The target is a putative translation initiation inhibitor from Alphaproteobacteria.

Target sequence: MRYAISSGSPFEKIGGYSRAIVDDDWVFISGTSGYVEGETEADDAVGQTKKALEIISSTLAEAGGGLRDIVSLRVYVARREDILDIAKHLGTVFQDPRPTNTTVTCGFVNDEIKVEIEVTARIRK

Starting nanobody sequence: QVQLVESGGGLVQTGDSLRLSCAASGRTSLIPIMGWFRQAPGKERELVAAINWADGTTYYADFAKGRFTISRDNAKNMLYLRMSSLKPEDTAVYYCAALVMRSSISLANDKTYWGQGTQVTVSS

The two are predicted to dock like this:
């Protein structure tokens, strides 16, 4: 059975997107930012990573899973200088078996966003 | 980072026309889509119309087709809704909304900003 988990945006139908798709035991989660708008200063890259993982974890919980079910990560990073700190944090979160990881540098249209994470998970018993 | 201010609401009679305006300010260059939503008492907020900010492609709810026209003026950062042949069931608070890009990677991270709303009341 395939169903969507909504981002909460009223524009999802027009834009043709979802926060996540659950298809049987597979979960596909759109790139997720931990950036919190309206704060005096944005979190650093590790702080944004932690918040992104909290959102991802909550999304997986809606599908009956957790971070342990992640098989693949794609990590989009604004600044090359942040990559090692992000990777060190991910190493504390993901342990055996660890997900695959592709990390790339990229530009974000909002300069305060430092990292975004895309996830594929498989929930098995 | 984006502020939306609606105007043009009011009390009108069945069959009247009314034009709503929404002034956008702040980081308006990051808006791919704007739209109008409405919420009648005791009901959920519903889409009325939306417009792709770059190319002007429009989307309408079924109840709005043929009666309402959405338009924009990109130079002035203005969104408009012309409502004609108004009915009592069109009575609602009308909200301007903008989807604002936060990243170029995923729309799921983009944030919707809302205006404060403008009341439209259509008497029989």
């Amino acid at each position: 059975m395939r169903y969507a988990i909504s981002s909460g945006s009223p524009f999802e139908k027009i834009g043709g997107y979802s926060r996540a798709i659950v298809d049987d035991d597979w979960v596909f989660i759109s790139g997720t930012s931990g950036y919190v708008e309206g704060e005096t200063e944005a979190d650093d890259a590790v702080g944004q990573t932690k918040k992104a993982l909290e959102i991802i974890s909550s999304t997986l919980a809606e599908a009956g899973g957790g971070l342990r079910d992640i098989v693949s990560l794609r990590v989009y990073v604004a600044r090359r200088e942040d990559i090692l700190d992000i990777a060190k944090h991910l190493g504390t979160v993901f342990q055996d078996p660890r997900p695959t990881n592709t990390t790339v540098t990229c530009g974000f249209v909002n300069d305060e966003i430092k990292v975004e994470i895309e996830v594929t998970a498989r929930i098995r018993k | 980072q984006v502020q939306l201010v609606e105007s043009g609401g009011g009390l009108v009679q069945t069959g009247d026309s009314l034009r709503l305006s929404c002034a956008a300010s702040g980081r308006t260059s990051l808006i791919p889509i704007m739209g109008w939503f409405r919420q009648a008492p005791g009901k959920e907020r519903e889409l009325v119309a939306a417009i792709n900010w770059a190319d002007g492609t429009t989307y309408y709810a079924d109840f709005a087709k043929g009666r309402f026209t959405i338009s924009r003026d990109n130079a002035k950062n203005m969104l408009y809704l012309r409502m004609s042949s108004l009915k009592p069931e069109d009575t609602a608070v009308y909200y301007c909304a903008a989807l604002v890009m936060r990243s170029s990677i995923s729309l799921a991270n983009d944030k919707t900003y809302w205006g404060q709303g403008t009341q439209v009341t259509v008497s029989s």

All structures and binding outcomes here are computed predictions, with no experiment behind them.

In the first round, the binder bearing threonine in place of Ile33 and glycine in place of Leu99 (numbered sequentially along the chain) is predicted to perform like the starting design. Neither version settles into a reliable pose, so there are no contacts to compare. The starting design remains the incumbent, the best so far, on which new edits are made.

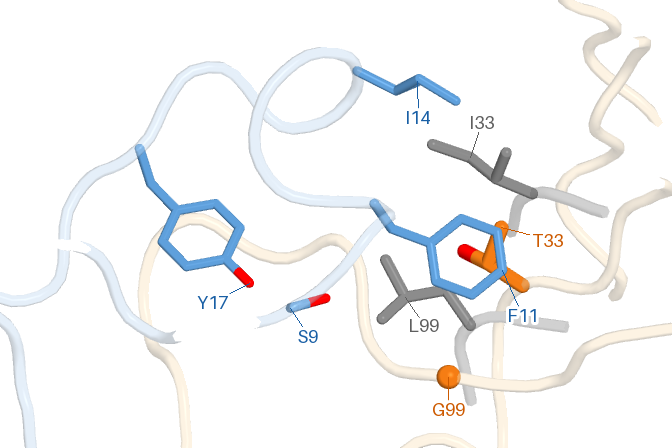
Thr33 and Gly99 are shown with target Ser9, Phe11, Ile14 and Tyr17, with old side chains gray, new ones orange and target residues blue. Dashes in these pictures mark polar contacts in a single prediction; the description keeps to bonds found in a majority of the models.

With asparagine in place of Arg27 and threonine in place of Ala97, predicted engagement of the target is essentially unchanged. These CDR1 and CDR3 edits leave the binder's placement uncertain, and neither is kept.

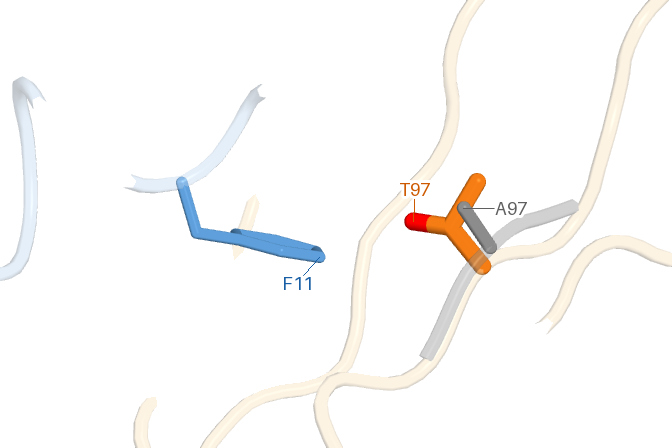
Threonine in place of Ala97 is shown with target Phe11.

Relative to the incumbent, arginine in place of Asn52 and glutamine in place of Arg102 make the nanobody a better predicted binder. A credible pose now appears, in which CDR3's Gln102 pairs backbone to backbone with target loop residue Asn110 and hydrogen-bonds to it further. Arg52, in CDR2, has no consistent contact at this stage. A neutral amide plausibly suits the target's asparagine, but the edits are not tested separately. Both carry forward.

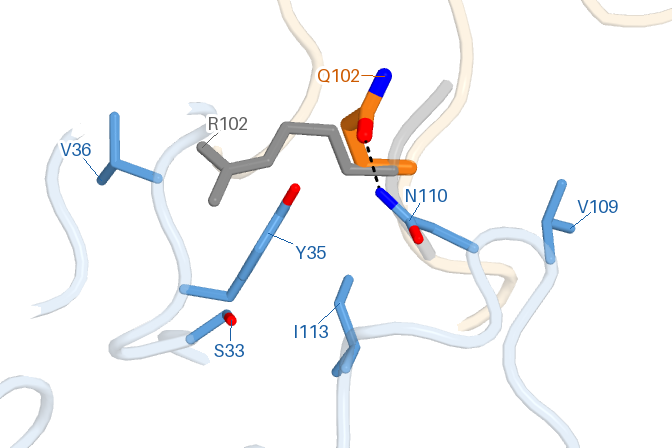
Glutamine in place of Arg102 is shown with target Val109, Asn110 and Ile113.

Phenylalanine in place of Leu99, asparagine in place of Ser106 and aspartate in place of Asn109 shift predicted binding very unfavorably. In the incumbent's CDR3, Leu99 rests against target Phe11, Ser106 hydrogen-bonds to the target backbone at Gly31, and Asn109 bonds to target Glu116 and the backbone of Gly31 and Ser33. The variant has no reliable pose. Aspartate may repel Glu116 and cannot donate side-chain hydrogen bonds as asparagine does, though any of the edits could contribute. All are dropped.

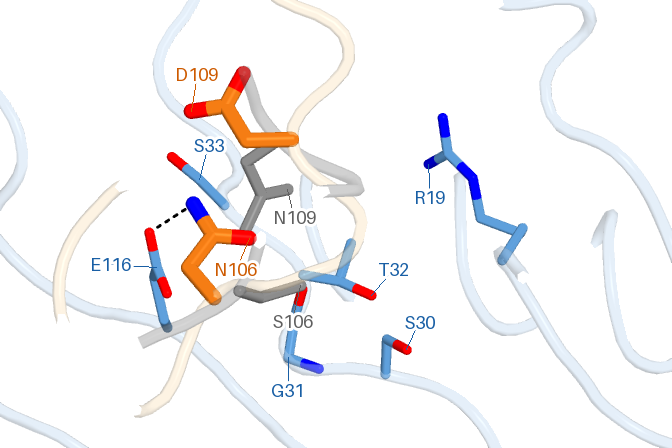
Asp109 and Asn106 are shown with target Gly31, Thr32, Ser33 and Glu116.

For the binder carrying glycine in place of Ser104 and arginine in place of Lys111, modelled association is favored over the incumbent. Arg111 keeps lysine's salt bridge to target Glu37, lies against Glu37 and Tyr35, and bonds to the Tyr35 backbone. Gly104 gives up serine's bond to the backbone of target Gly107, but neighboring Ser103 gains contact with target Phe108 and a backbone pairing with Val109. Glycine's flexibility may let CDR3 settle against this target loop. Both edits are kept.

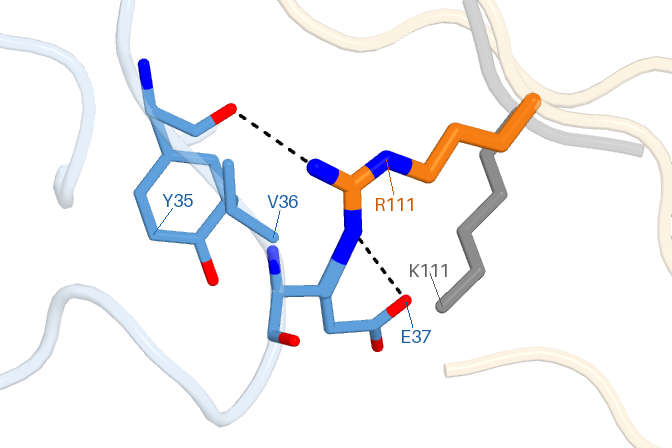
Arginine in place of Lys111 is shown with target Tyr35, Val36 and Glu37.

The binder bearing tyrosine in place of Met101 and phenylalanine in place of Gly104 is predicted to underperform the incumbent by a wide margin. Position 101 only grazes target Val109 either way. Phe104 presses against that valine, but the binder's Ser103 loses its backbone pairing with it, suggesting that bulk holds the backbones apart. The incumbent stays.

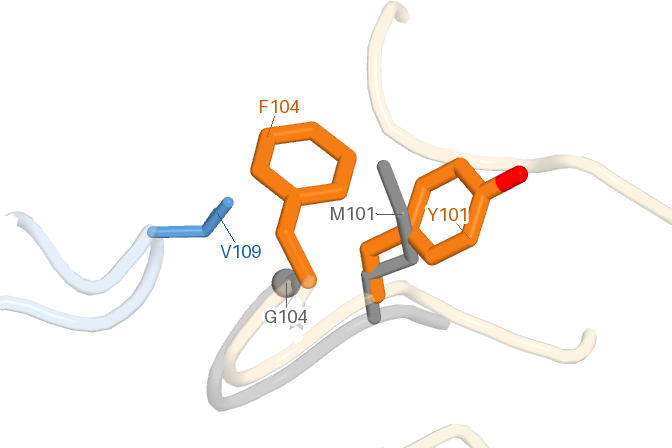
Phe104 and Tyr101 are shown with target Val109.

With leucine in place of Met101 and proline in place of Ile105, computed engagement wanes sharply. Leu101, like methionine, just brushes target Val109. Ile105 nestles against target Tyr76, Phe108 and Glu116, whereas proline reaches only Phe108. Its short, rigid ring probably fills this site poorly, and new contacts from binder Ser106 to target Glu116 and binder Ala108 to target Tyr17 do not compensate. The pair is discarded.

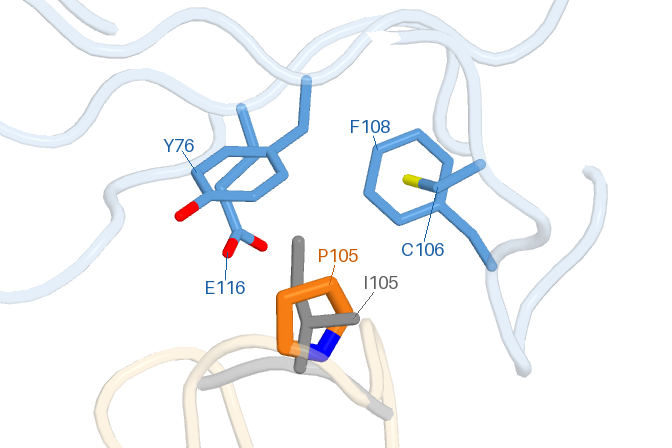
Proline in place of Ile105 is shown with target Tyr76, Cys106, Phe108 and Glu116.

Serine in place of Asp55, leucine in place of Met101 and serine in place of Asp110 make a better predicted binder than the incumbent. Positions 55 and 110 have no lasting target contact before or after, and 101 remains marginal. Elsewhere, binder Ile105 trades target Glu116 for Cys106, and binder Ala108 meets target Tyr17. Removing negative charge might help near this acidic surface. All three edits are kept, and leucine's presence here points to proline as the previous round's problem.

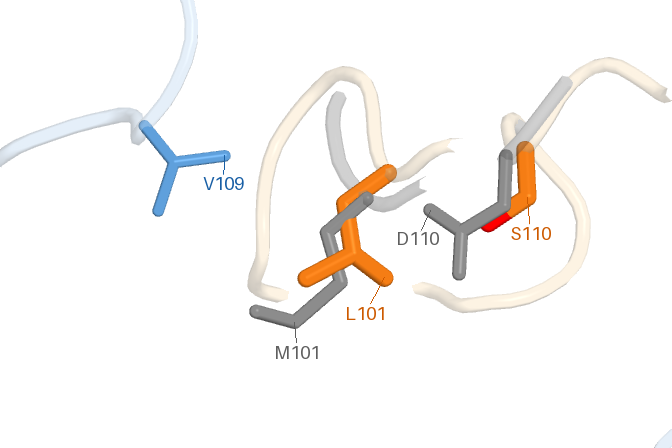
Leu101 and Ser110 are shown with target Val109.

Tyrosine in place of Pro32 shifts predicted binding favorably and joins the incumbent. Neither residue at this CDR1 position touches the target consistently, so contacts do not explain the gain. A change in loop shape is one possibility.

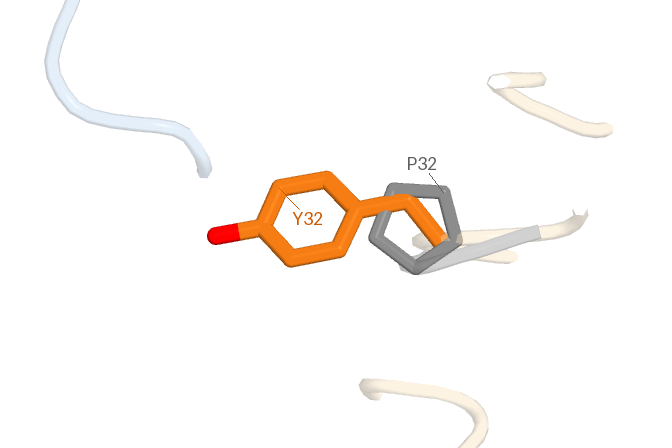
Tyrosine in place of Pro32 is shown, with no target residue near enough to draw.

For the binder carrying threonine in place of Ser103, tyrosine in place of Leu107 and aspartate in place of Tyr113, predicted association is disfavored relative to the incumbent. Thr103 keeps serine's bonds and adds packing against target Ile113 and Glu116. Tyr107 still meets target Tyr17, though binder Ala108 no longer does. Asp113 forfeits tyrosine's hydrogen bond to target Glu37 and may repel that acid. None is kept.

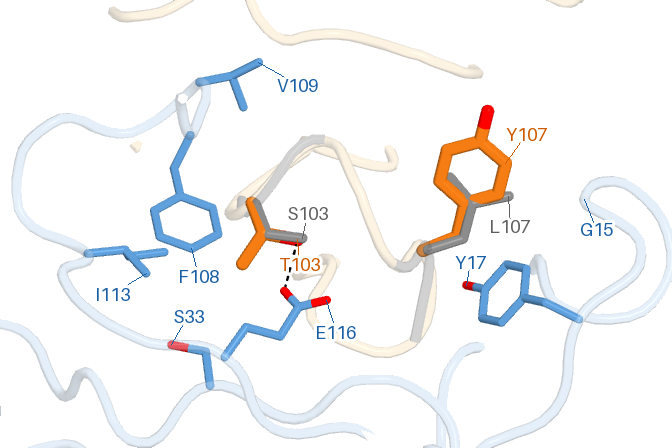
Thr103 and Tyr107 are shown with target Tyr17, Phe108, Val109, Ile113 and Glu116.

The binder bearing histidine in place of Arg27 and tyrosine in place of Ser106 falls far short of the incumbent in prediction. His27 loses arginine's hydrogen bond to target Asn110. Tyr106 makes new bonds to target Tyr76 and Glu118 but sacrifices the one to the Gly31 backbone, while binder Asn109 stops packing against target Ser33. The large ring may disturb a close fit, and the incumbent stands.

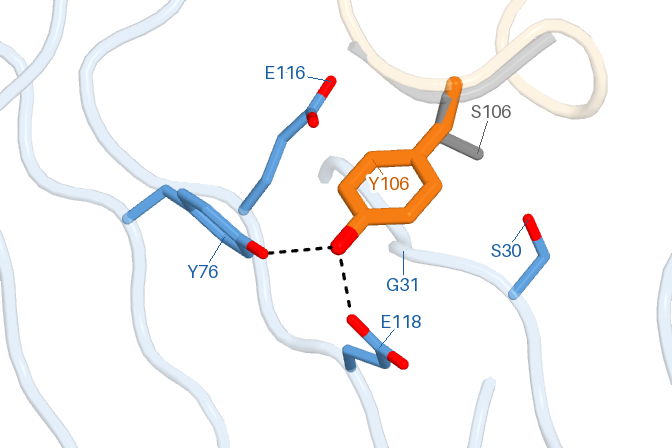
Tyrosine in place of Ser106 is shown with target Gly31, Tyr76 and Glu118.

With methionine in place of Gly104 and phenylalanine in place of Leu107, modelled engagement drops steeply. Phe107 preserves leucine's contact with target Tyr17. Met104 leans on target Val109, and the binder's Ser103 again loses its backbone pairing there. Even a flexible side chain seems to obstruct that pairing, and both edits are dropped.

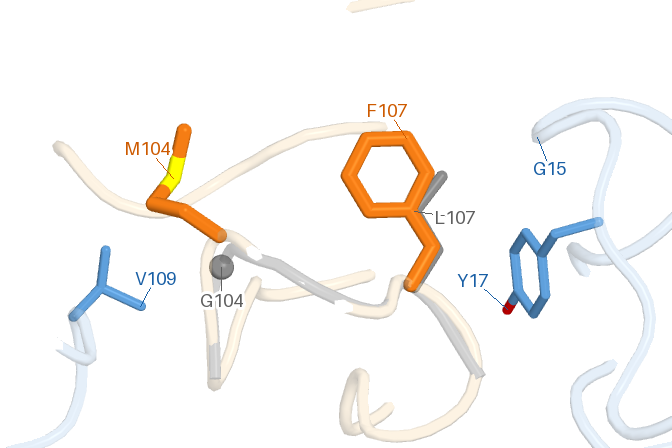
Phe107 and Met104 are shown with target Gly15, Tyr17 and Val109.

Lysine in place of Arg27, threonine in place of Ser103 and aspartate in place of Leu107 make a far poorer predicted binder than the incumbent. Lys27 misses target Asn110, and this time Thr103 lacks the pairing with target Val109. Asp107 touches target Ser7 as well as Tyr17, but burying a charge where leucine sat is probably costly. Binder Ile105 also loses target Tyr76 and Phe108, suggesting a wider disturbance of CDR3. Nothing carries forward.

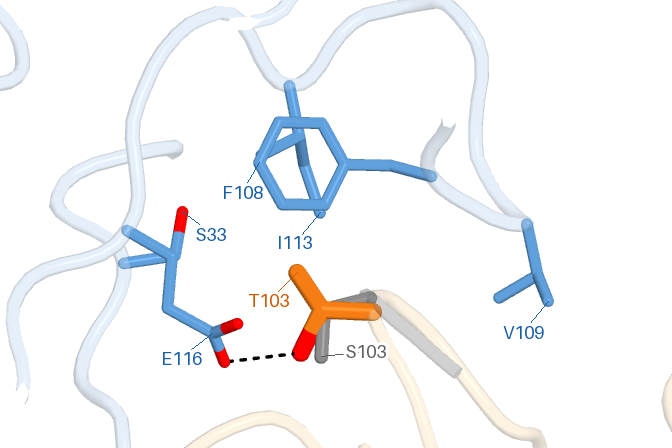
Threonine in place of Ser103 is shown with target Phe108, Val109, Ile113 and Glu116.

Phenylalanine in place of Tyr59, lysine in place of Gly104 and valine in place of Ala108 shift computed binding unfavorably. CDR2's Phe59 retains contact with target Ile14, and Val108 reaches beyond target Tyr17 to Arg19 and Ser30. However, with Lys104 against target Val109, binder Ser103 loses both that backbone pairing and target Phe108, echoing the other large residues at 104. Binder Arg27 also releases target Asn110. The incumbent is unchanged.

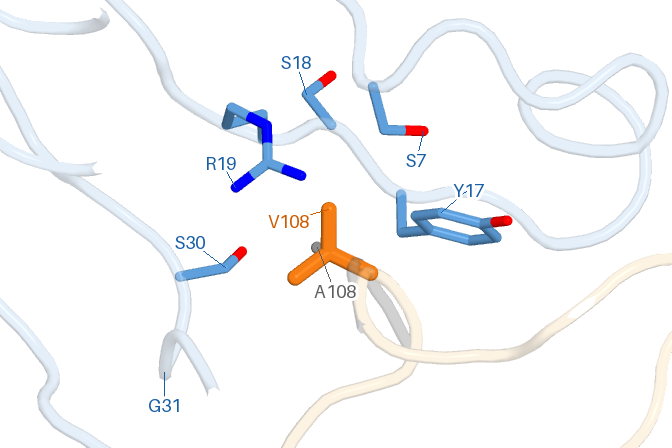
Valine in place of Ala108 is shown with target Tyr17, Arg19 and Ser30.

For the binder carrying asparagine in place of Ser106, predicted association is strongly disfavored relative to the incumbent. Asn106 keeps the bond to the backbone of target Gly31 and adds one to Glu116, but loses serine's close packing against Gly31. The edit is rejected. Because it comes alone, it offers the clearest sign that a snug fit here matters more than added hydrogen bonding.

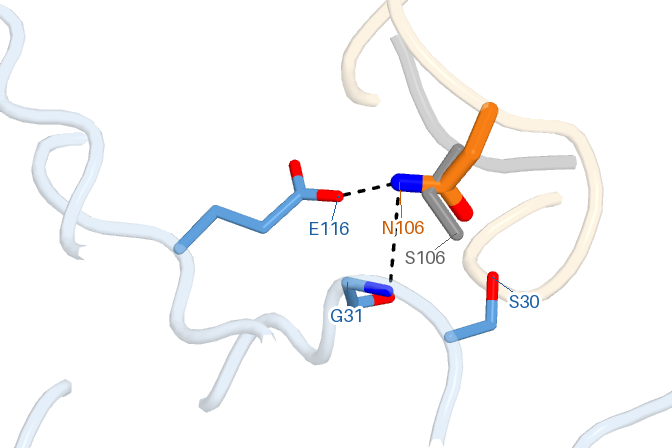
Asparagine in place of Ser106 is shown with target Ser30, Gly31 and Glu116.

The best design overall carries Tyr32, Arg52, Ser55, Leu101, Gln102, Gly104, Ser110 and Arg111. It has a confidently modelled interface and is predicted to bind far better than the start.

Final sequence: QVQLVESGGGLVQTGDSLRLSCAASGRTSLIYIMGWFRQAPGKERELVAAIRWASGTTYYADFAKGRFTISRDNAKNMLYLRMSSLKPEDTAVYYCAALVLQSGISLANSRTYWGQGTQVTVSS

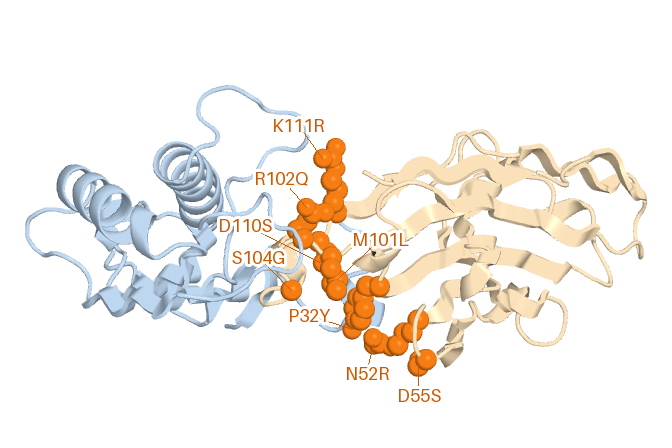
The final complex is shown with the target pale blue, the binder pale orange and side chains that differ from the start as orange spheres.

The predictions favor a binder whose CDR3 lies close along the target's backbone. Gln102 and Ser103 pair with target Asn110 and Val109, apparently helped by glycine at 104. A small serine at 106 and a neutral asparagine at 109 bond to the target's Gly31 to Ser33 stretch. Nonpolar side chains cover the target's aromatics: Ile105 against Tyr76 and Phe108, Leu107 and Ala108 against Tyr17, and Ile33, Phe37, Ala97 and Leu99 around Phe11. Among the binder's polar contacts, Arg111 and Tyr113 hold target Glu37, Arg27 bonds to target Asn110, and Arg52 reaches the backbone of target Ile14. Away from direct contact, tyrosine is preferred to proline at 32.

The predictions argue most directly against enlarging the binder's Ser106. Combined edits also suggest avoiding bulk at 104, proline at 105, replacement of Arg27, and aspartate at 107, 109 or 113. In these models, extra side-chain contact does not appear to repay a disturbed fit against the target's backbone.